A glutamate near the amino terminus stands out in this site on a DUF2591 domain-containing protein from Burkholderiaceae. It is the only acidic residue on a largely nonpolar patch of strands, loops and helices.

The target sequence is: MHPIEVASLVGAALDYWVARSLDMRTPVIVAERHGTDECLVEVDGTVFETFAPSADEEVCDKIIGASPVRLMRIGTPIGPAWAALTPTGLRFISVSWRIAALRALVALRYGAFVFDEVET

The binder is an antibody Fv, which starts as: VH: QVQLVQSGAEVKKPGSSVKVSCKASGGTSRDYAIHWVRQAPGQGLEWMGIIFPRQDITYYNQRFKGRVTITADESTSTAYMELSSLRSEDTAVYYCARPQGGDDPSGYFEVWGQGTLVTVSS VL: DIVMTQTPLSLSVTPGQPASISCRSSQSLLHFNLFYYLHWYLQKPGQSPQLLIYEASFRASGVPDRFSGSGSGTDFTLKISRVEAEDVGVYYCMQSLRPRSTFGQGTKLEIK

This is the structural model for those sequences.
Amino acid sequence: MHPIEVASLVGAALDYWVARSLDMRTPVIVAERHGTDECLVEVDGTVFETFAPSADEEVCDKIIGASPVRLMRIGTPIGPAWAALTPTGLRFISVSWRIAALRALVALRYGAFVFDEVET
Amino acid sequence: QVQLVQSGAEVKKPGSSVKVSCKASGGTSRDYAIHWVRQAPGQGLEWMGIIFPRQDITYYNQRFKGRVTITADESTSTAYMELSSLRSEDTAVYYCARPQGGDDPSGYFEVWGQGTLVTVSS
Amino acid sequence: DIVMTQTPLSLSVTPGQPASISCRSSQSLLHFNLFYYLHWYLQKPGQSPQLLIYEASFRASGVPDRFSGSGSGTDFTLKISRVEAEDVGVYYCMQSLRPRSTFGQGTKLEIK
């Protein structure tokens, strides 16, 4: 079992842990030969649909709007960015407000680290 | 303010084991990682490993090749580092260290134990 | 493993004069949180190390403002604007970007 920093999560991996944080059904990552990995969730028995709040502003807005995550703009050594804060004071920073906010959402449930239960 | 208090100095023979304790006091955070760092006489600092107490997950510096075991007892707020198959080059001061806030992802060490001298001699 | 290299390894300074210590890493220390995970510690004679600077440039609580940190990428610097007798000891840089943290070799600061 590996510790994975929540601050390092992007793309399908971030989407997966968001799904886990929201207790969504059967989240899985599907590897793509010609494109980006995708997170899928079970919708209706055997039907799986793409779940990508990290790439979909409308989905992310809905999720974050229902959460206690706070957003603010900050300066960093590489330029302006967004900081997302949990009520416990954990801070997640990205140039994308979606990525920052979704990392903070994951941390609401799991703290600063998530642990991969499946190695292979 | 969290404080880390370590067990006392030990003198050990080559081939034996030592177990150093590190008790946290004065803090209330439960989600934290404990690091172990050692320093041989006249030498620099060497990171040995980390434990995430709530998940009971450890990572070790591969240099020690399974000779180090880090454990924690949440009920007593105490972490332990055991080093086995001791050699003379394991003579060092052993420190535990952690962030002040418990689950701070930055990984810098605000709080250090006082150090435990382990002397390995025949 | 990320290799941390400090220069100089020893430094002798007249009281009241500035001092500068360099730390170079074998790879960029920029973390996904967009700060550099490079930290500085001082170990005074007979004591445990103490945190001086975290994330390249932030002073730890209680650290005098004569201590400052700067740098980016792989090159970082600790500066002391006016060295005092209490600043004697060994200075270490450390990276915390990934488990396994690594330290520089240390820089011994002495008063001349």

Nothing here is measured in the laboratory; structures and binding effects alike are computed predictions. Numbering runs sequentially along each chain, and binder residues are marked heavy or light.

In the starting model, light H31 hydrogen-bonds to the glutamate, target E5, and light R98 forms a salt bridge with it. The rest of CDR-L1 spreads over target A7, S8, the T76 to I78 loop and the strand bearing I93. CDR-H2 covers the target's first three residues, together with its F113 and F115. Each candidate is compared with its parent, the best design up to that point.

Light F35M outperforms the starting design in silico and becomes the parent. The phenylalanine in CDR-L1 lies against target T76, P77 and I93, whereas methionine keeps only I93. Light L30 loses target I78, but light N33 gains contact with target A7 and a hydrogen bond to the R91 backbone. The slimmer, flexible side chain may let the loop settle more snugly against the strand.

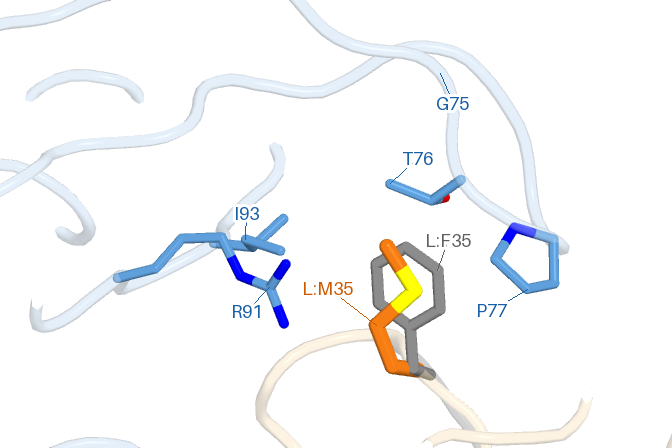
Light F35M, with the old side chain in gray, the new one in orange and target residues, including T76, P77 and I93, in blue. The close-ups each come from a single predicted structure, whose polar contacts are dashed; the text goes by what most predictions agree on, which may be fewer bonds.

Light N33D/L34F underperforms the parent by a wide margin in silico. In the parent, light N33 hydrogen-bonds to the target backbone at R91 and I93, while light L34 nestles among target T76, I78, I93 and S94. The candidate has no reliable modelled pose, and the pair alone cannot separate added charge from added bulk.

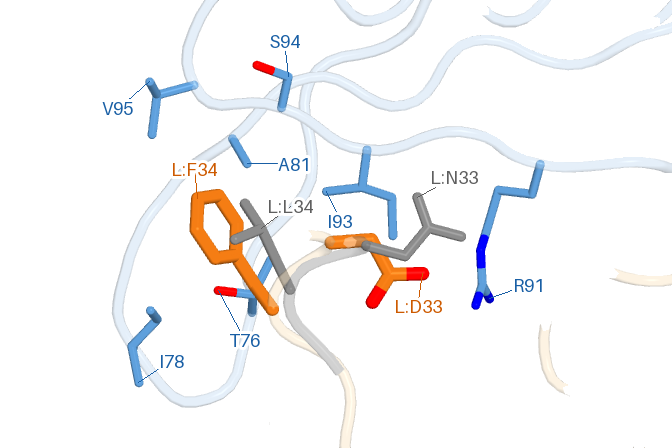
Light N33D/L34F among target T76, I78, R91, I93 and S94.

Light N33D alone also underperforms heavily in silico. Again the Fv cannot be placed with confidence, so this substitution suffices for a large loss. Aspartate has nearly the shape of asparagine but is charged and lacks its hydrogen-bond donor, which suggests that the target backbone at R91 and I93 needs a donor here.

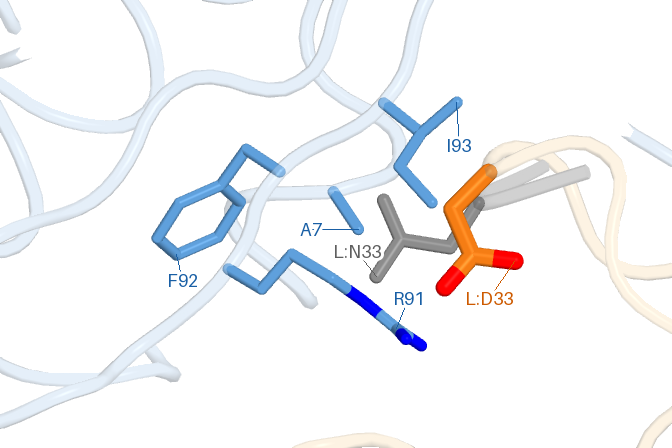
Light N33D beside target A7, R91, F92 and I93.

With heavy I57V/D104N, the candidate outperforms its parent in silico, and both substitutions are carried forward. In CDR-H2, valine keeps the isoleucine's contacts with target M1 and F115 and adds P3. In CDR-H3, the aspartate only grazes target L90, and the neutral asparagine grazes L90 and A112, while neighbouring heavy P105 comes to rest on target F92. Either loop may fit better; neither substitution can be credited alone.

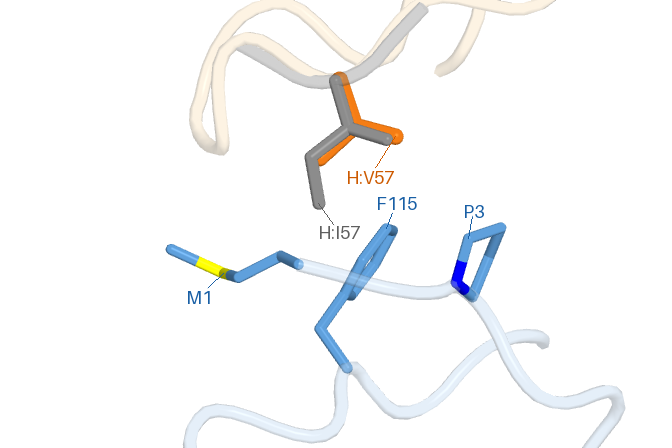
Heavy I57V with target M1, P3 and F115.

The combination heavy F52L/light H31N greatly underperforms in silico. It removes an aromatic ring from target P3, F113 and F115 and replaces the histidine bonded to target E5, leaving no dependable model of the complex. Either loss could be responsible.

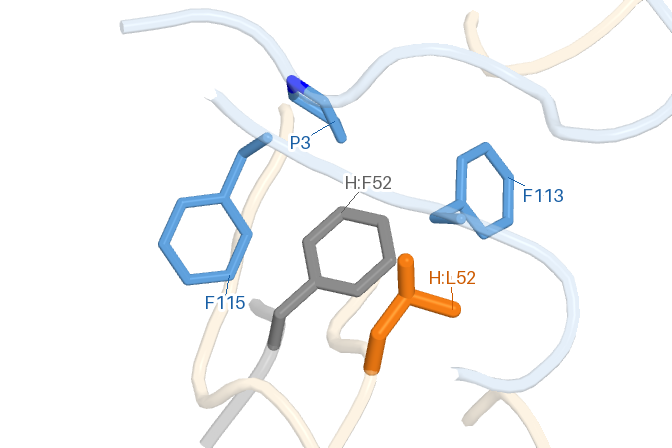
Heavy F52L facing target P3, F113 and F115.

Light H31W/F58W underperforms the parent severely in silico. The parent's light H31 bonds to target E5, and its light F58, in CDR-L2, leans on target R91. Tryptophan may be too bulky at either site, but the candidate's placement is too uncertain to tell.

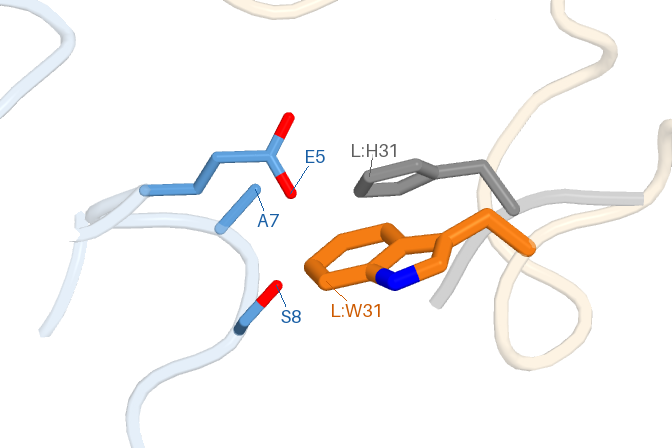
Light H31W, overlaid on the parent's pose, near target E5, A7 and S8.

Heavy F52V, as a single substitution, underperforms by a large margin in silico. Where phenylalanine covers target P3, F113 and F115, valine makes no lasting contact. Heavy D103 also loses target F113 and heavy P105 loses target F92, although light M35 picks up target P77. A short, branched side chain apparently cannot reach this patch, hydrophobic though it is.

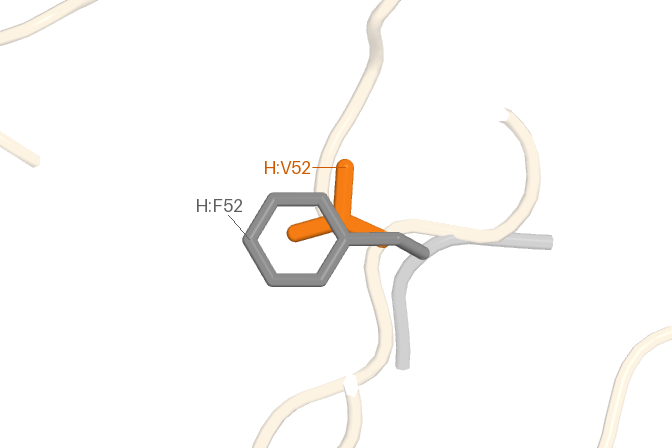
Heavy F52V, with the parent overlaid on the candidate's pose and no target residue near enough to draw.

Light F58E underperforms in silico, though less steeply. The phenylalanine rests against target R91, while glutamate merely brushes it and forms no salt bridge. A flat ring against the arginine seems worth more than an opposite charge that fails to pair with it.

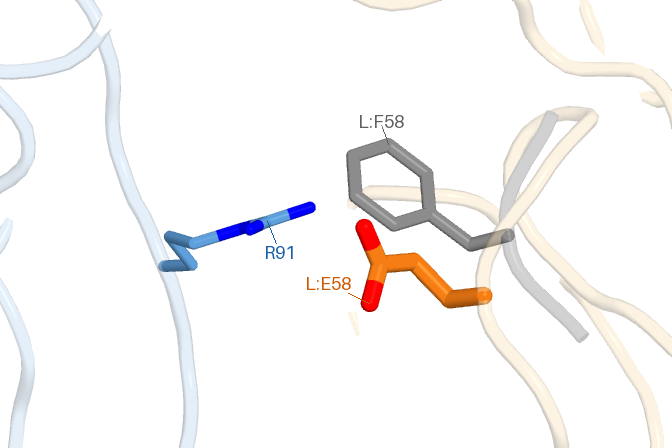
Light F58E next to target R91.

The reversion light M35F strongly underperforms the parent in silico. Methionine in this parent touches target I74 and I93, and restoring the ring leaves no trustworthy pose. The direction agrees with the earlier preference for methionine, but the contacts do not explain the severity, since the starting design accommodates phenylalanine.

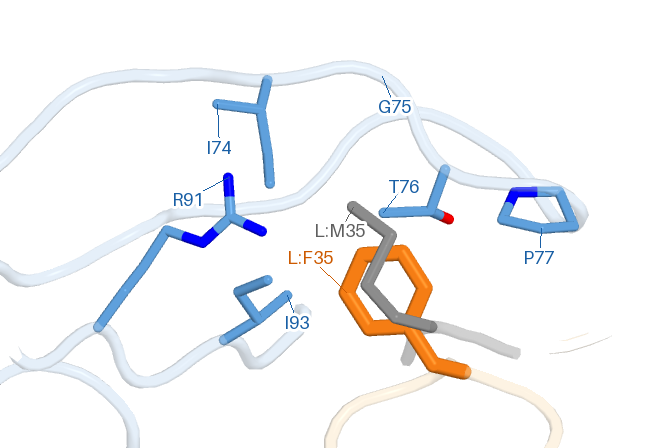
Light M35F among target I74, T76, P77 and I93.

A candidate bearing light Y36R underperforms sharply in silico. The tyrosine in CDR-L1 lies on target P77, a common pairing of an aromatic face with a proline ring. With arginine the complex is no longer confidently modelled, perhaps because a flexible, charged chain replaces that face poorly.

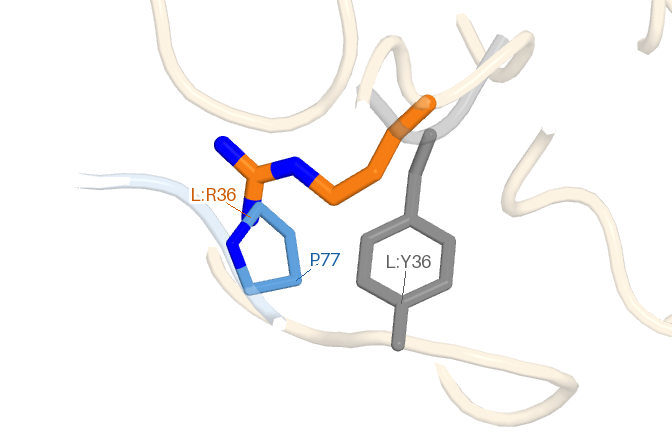
Light Y36R, overlaid on the parent's pose, beside target P77.

Heavy F52W outperforms the parent in silico and takes its place. Tryptophan meets the same target residues as phenylalanine, P3, F113 and F115, and its larger ring probably covers them more fully, consistent with valine falling short. Heavy D103 meanwhile trades its contact with target F113 for a hydrogen bond to the A112 backbone.

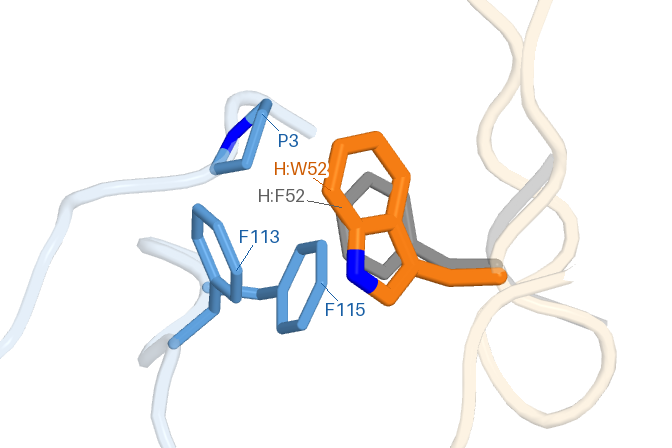
Heavy F52W against target P3, F113 and F115.

Heavy Q55I/light N33M underperforms this new parent by far in silico. The glutamine in CDR-H2 lies along target M1 and F115, and the asparagine bonds to the target backbone. No convincing pose emerges. Methionine cannot reproduce those side-chain hydrogen bonds, a plausible cause given light N33D, but the heavy substitution may contribute.

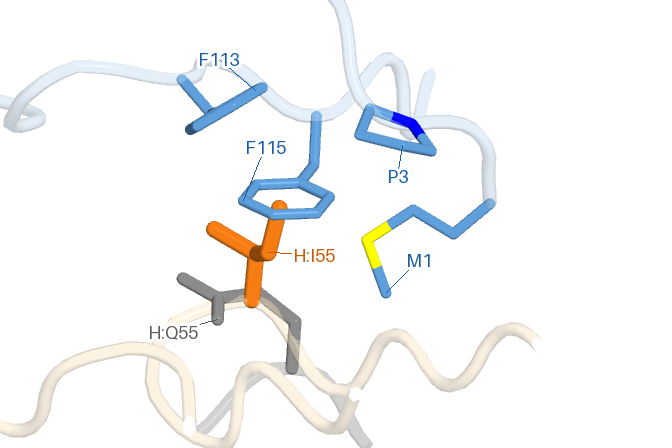
Heavy Q55I, overlaid on the parent's pose, near target M1, P3, F113 and F115.

Taken together, heavy N104L/light H31Y greatly underperform in silico. Heavy N104 only skims target L90, A112 and F113, whereas light H31 holds the bond to target E5. The candidate's binding geometry is unresolved. Suspicion falls on the histidine, since all three candidates that replace it fare badly, though each carries a second substitution.

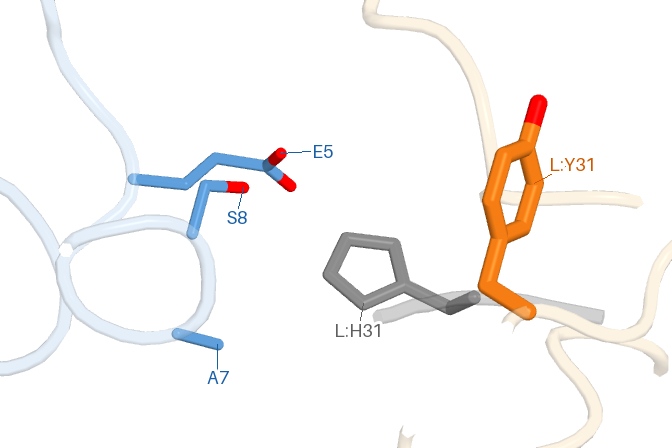
Light H31Y, overlaid on the parent's pose, with target E5, A7 and S8.

In silico, heavy D103Y underperforms the parent by a wide margin. Tyrosine still touches target A112 but gives up the aspartate's hydrogen bond to its backbone, and heavy P105 loses A112 too. This part of CDR-H3 appears better served by a small hydrogen-bond acceptor than by a large ring.

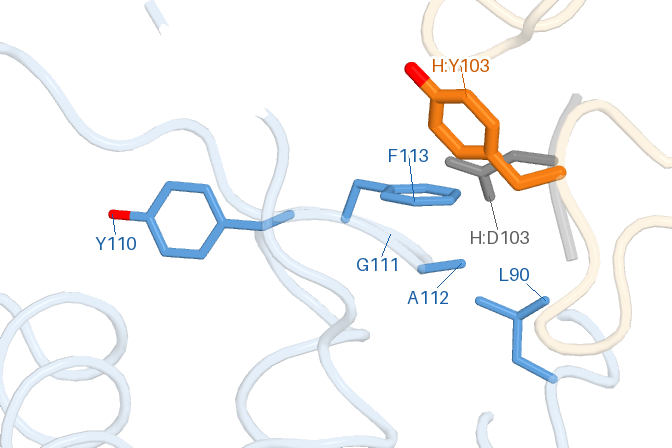
Heavy D103Y near target L90, Y110, A112 and F113.

Heavy G107L underperforms its parent in silico. The glycine in CDR-H3 has no persistent contact with the target, and leucine adds one with target F113, so the contacts do not account for the decline. The loop may depend on glycine's small size or backbone freedom.

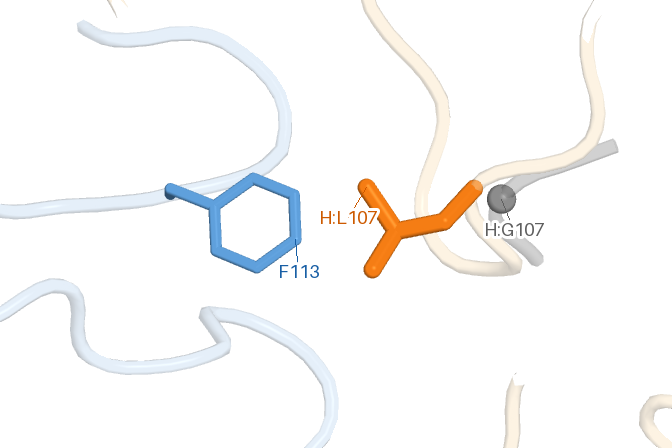
Heavy G107L beside target F113.

The pair heavy W52M/light N33I underperforms heavily in silico. It takes the ring away from target P3, F113 and F115 and the amide away from the target backbone at R91 and I93, and no secure pose remains. Single substitutions point to both positions as sensitive, but their shares here are unknown.

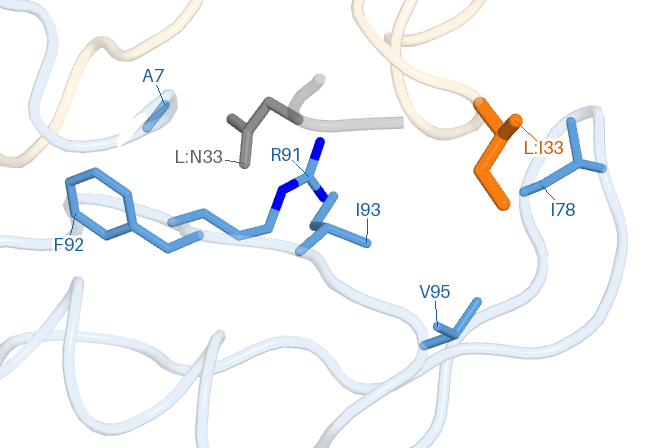
Light N33I, overlaid on the parent's pose, among target A7, R91, F92 and I93.

The best design overall carries light F35M and heavy F52W/I57V/D104N. It far outperforms the starting design in silico, and its interface is predicted with confidence.

Its sequence is: VH: QVQLVQSGAEVKKPGSSVKVSCKASGGTSRDYAIHWVRQAPGQGLEWMGIIWPRQDVTYYNQRFKGRVTITADESTSTAYMELSSLRSEDTAVYYCARPQGGDNPSGYFEVWGQGTLVTVSS VL: DIVMTQTPLSLSVTPGQPASISCRSSQSLLHFNLMYYLHWYLQKPGQSPQLLIYEASFRASGVPDRFSGSGSGTDFTLKISRVEAEDVGVYYCMQSLRPRSTFGQGTKLEIK

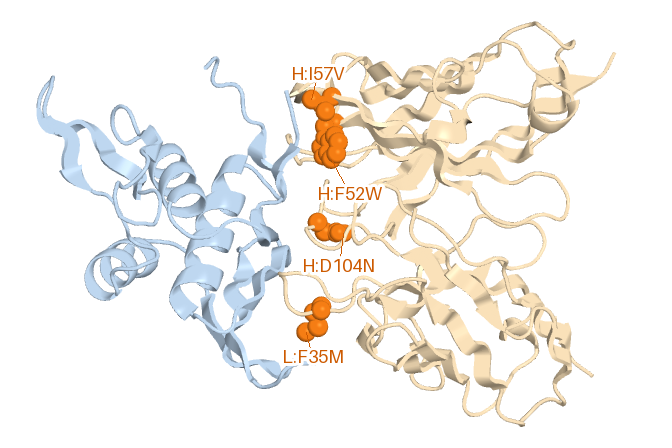
The whole final complex, with the target in pale blue, the binder in pale orange and the side chains that differ from the start as orange spheres.

The predictions favor a binder that joins nonpolar packing to a few well-placed hydrogen bonds. On the heavy chain, they favor a large aromatic at position 52, with tryptophan the best of those tried, over target P3, F113 and F115, and an aspartate at 103 for the target A112 backbone. Heavy V57 and N104 are supported only as a pair. On the light chain, they favor an amide at 33 for the target backbone at R91 and I93, a flexible methionine at 35 against target I93, and aromatic rings at 36 and 58, near target P77 and R91. Light H31, bonded to target E5, looks worth keeping, on less direct evidence.

The same predictions argue against shrinking heavy 52, adding bulk at heavy 103 or 107, restoring the ring at light 35, and introducing the charges tried at light 33, 36 and 58. On this surface, neither an extra contact nor a complementary charge is enough by itself to improve predicted binding.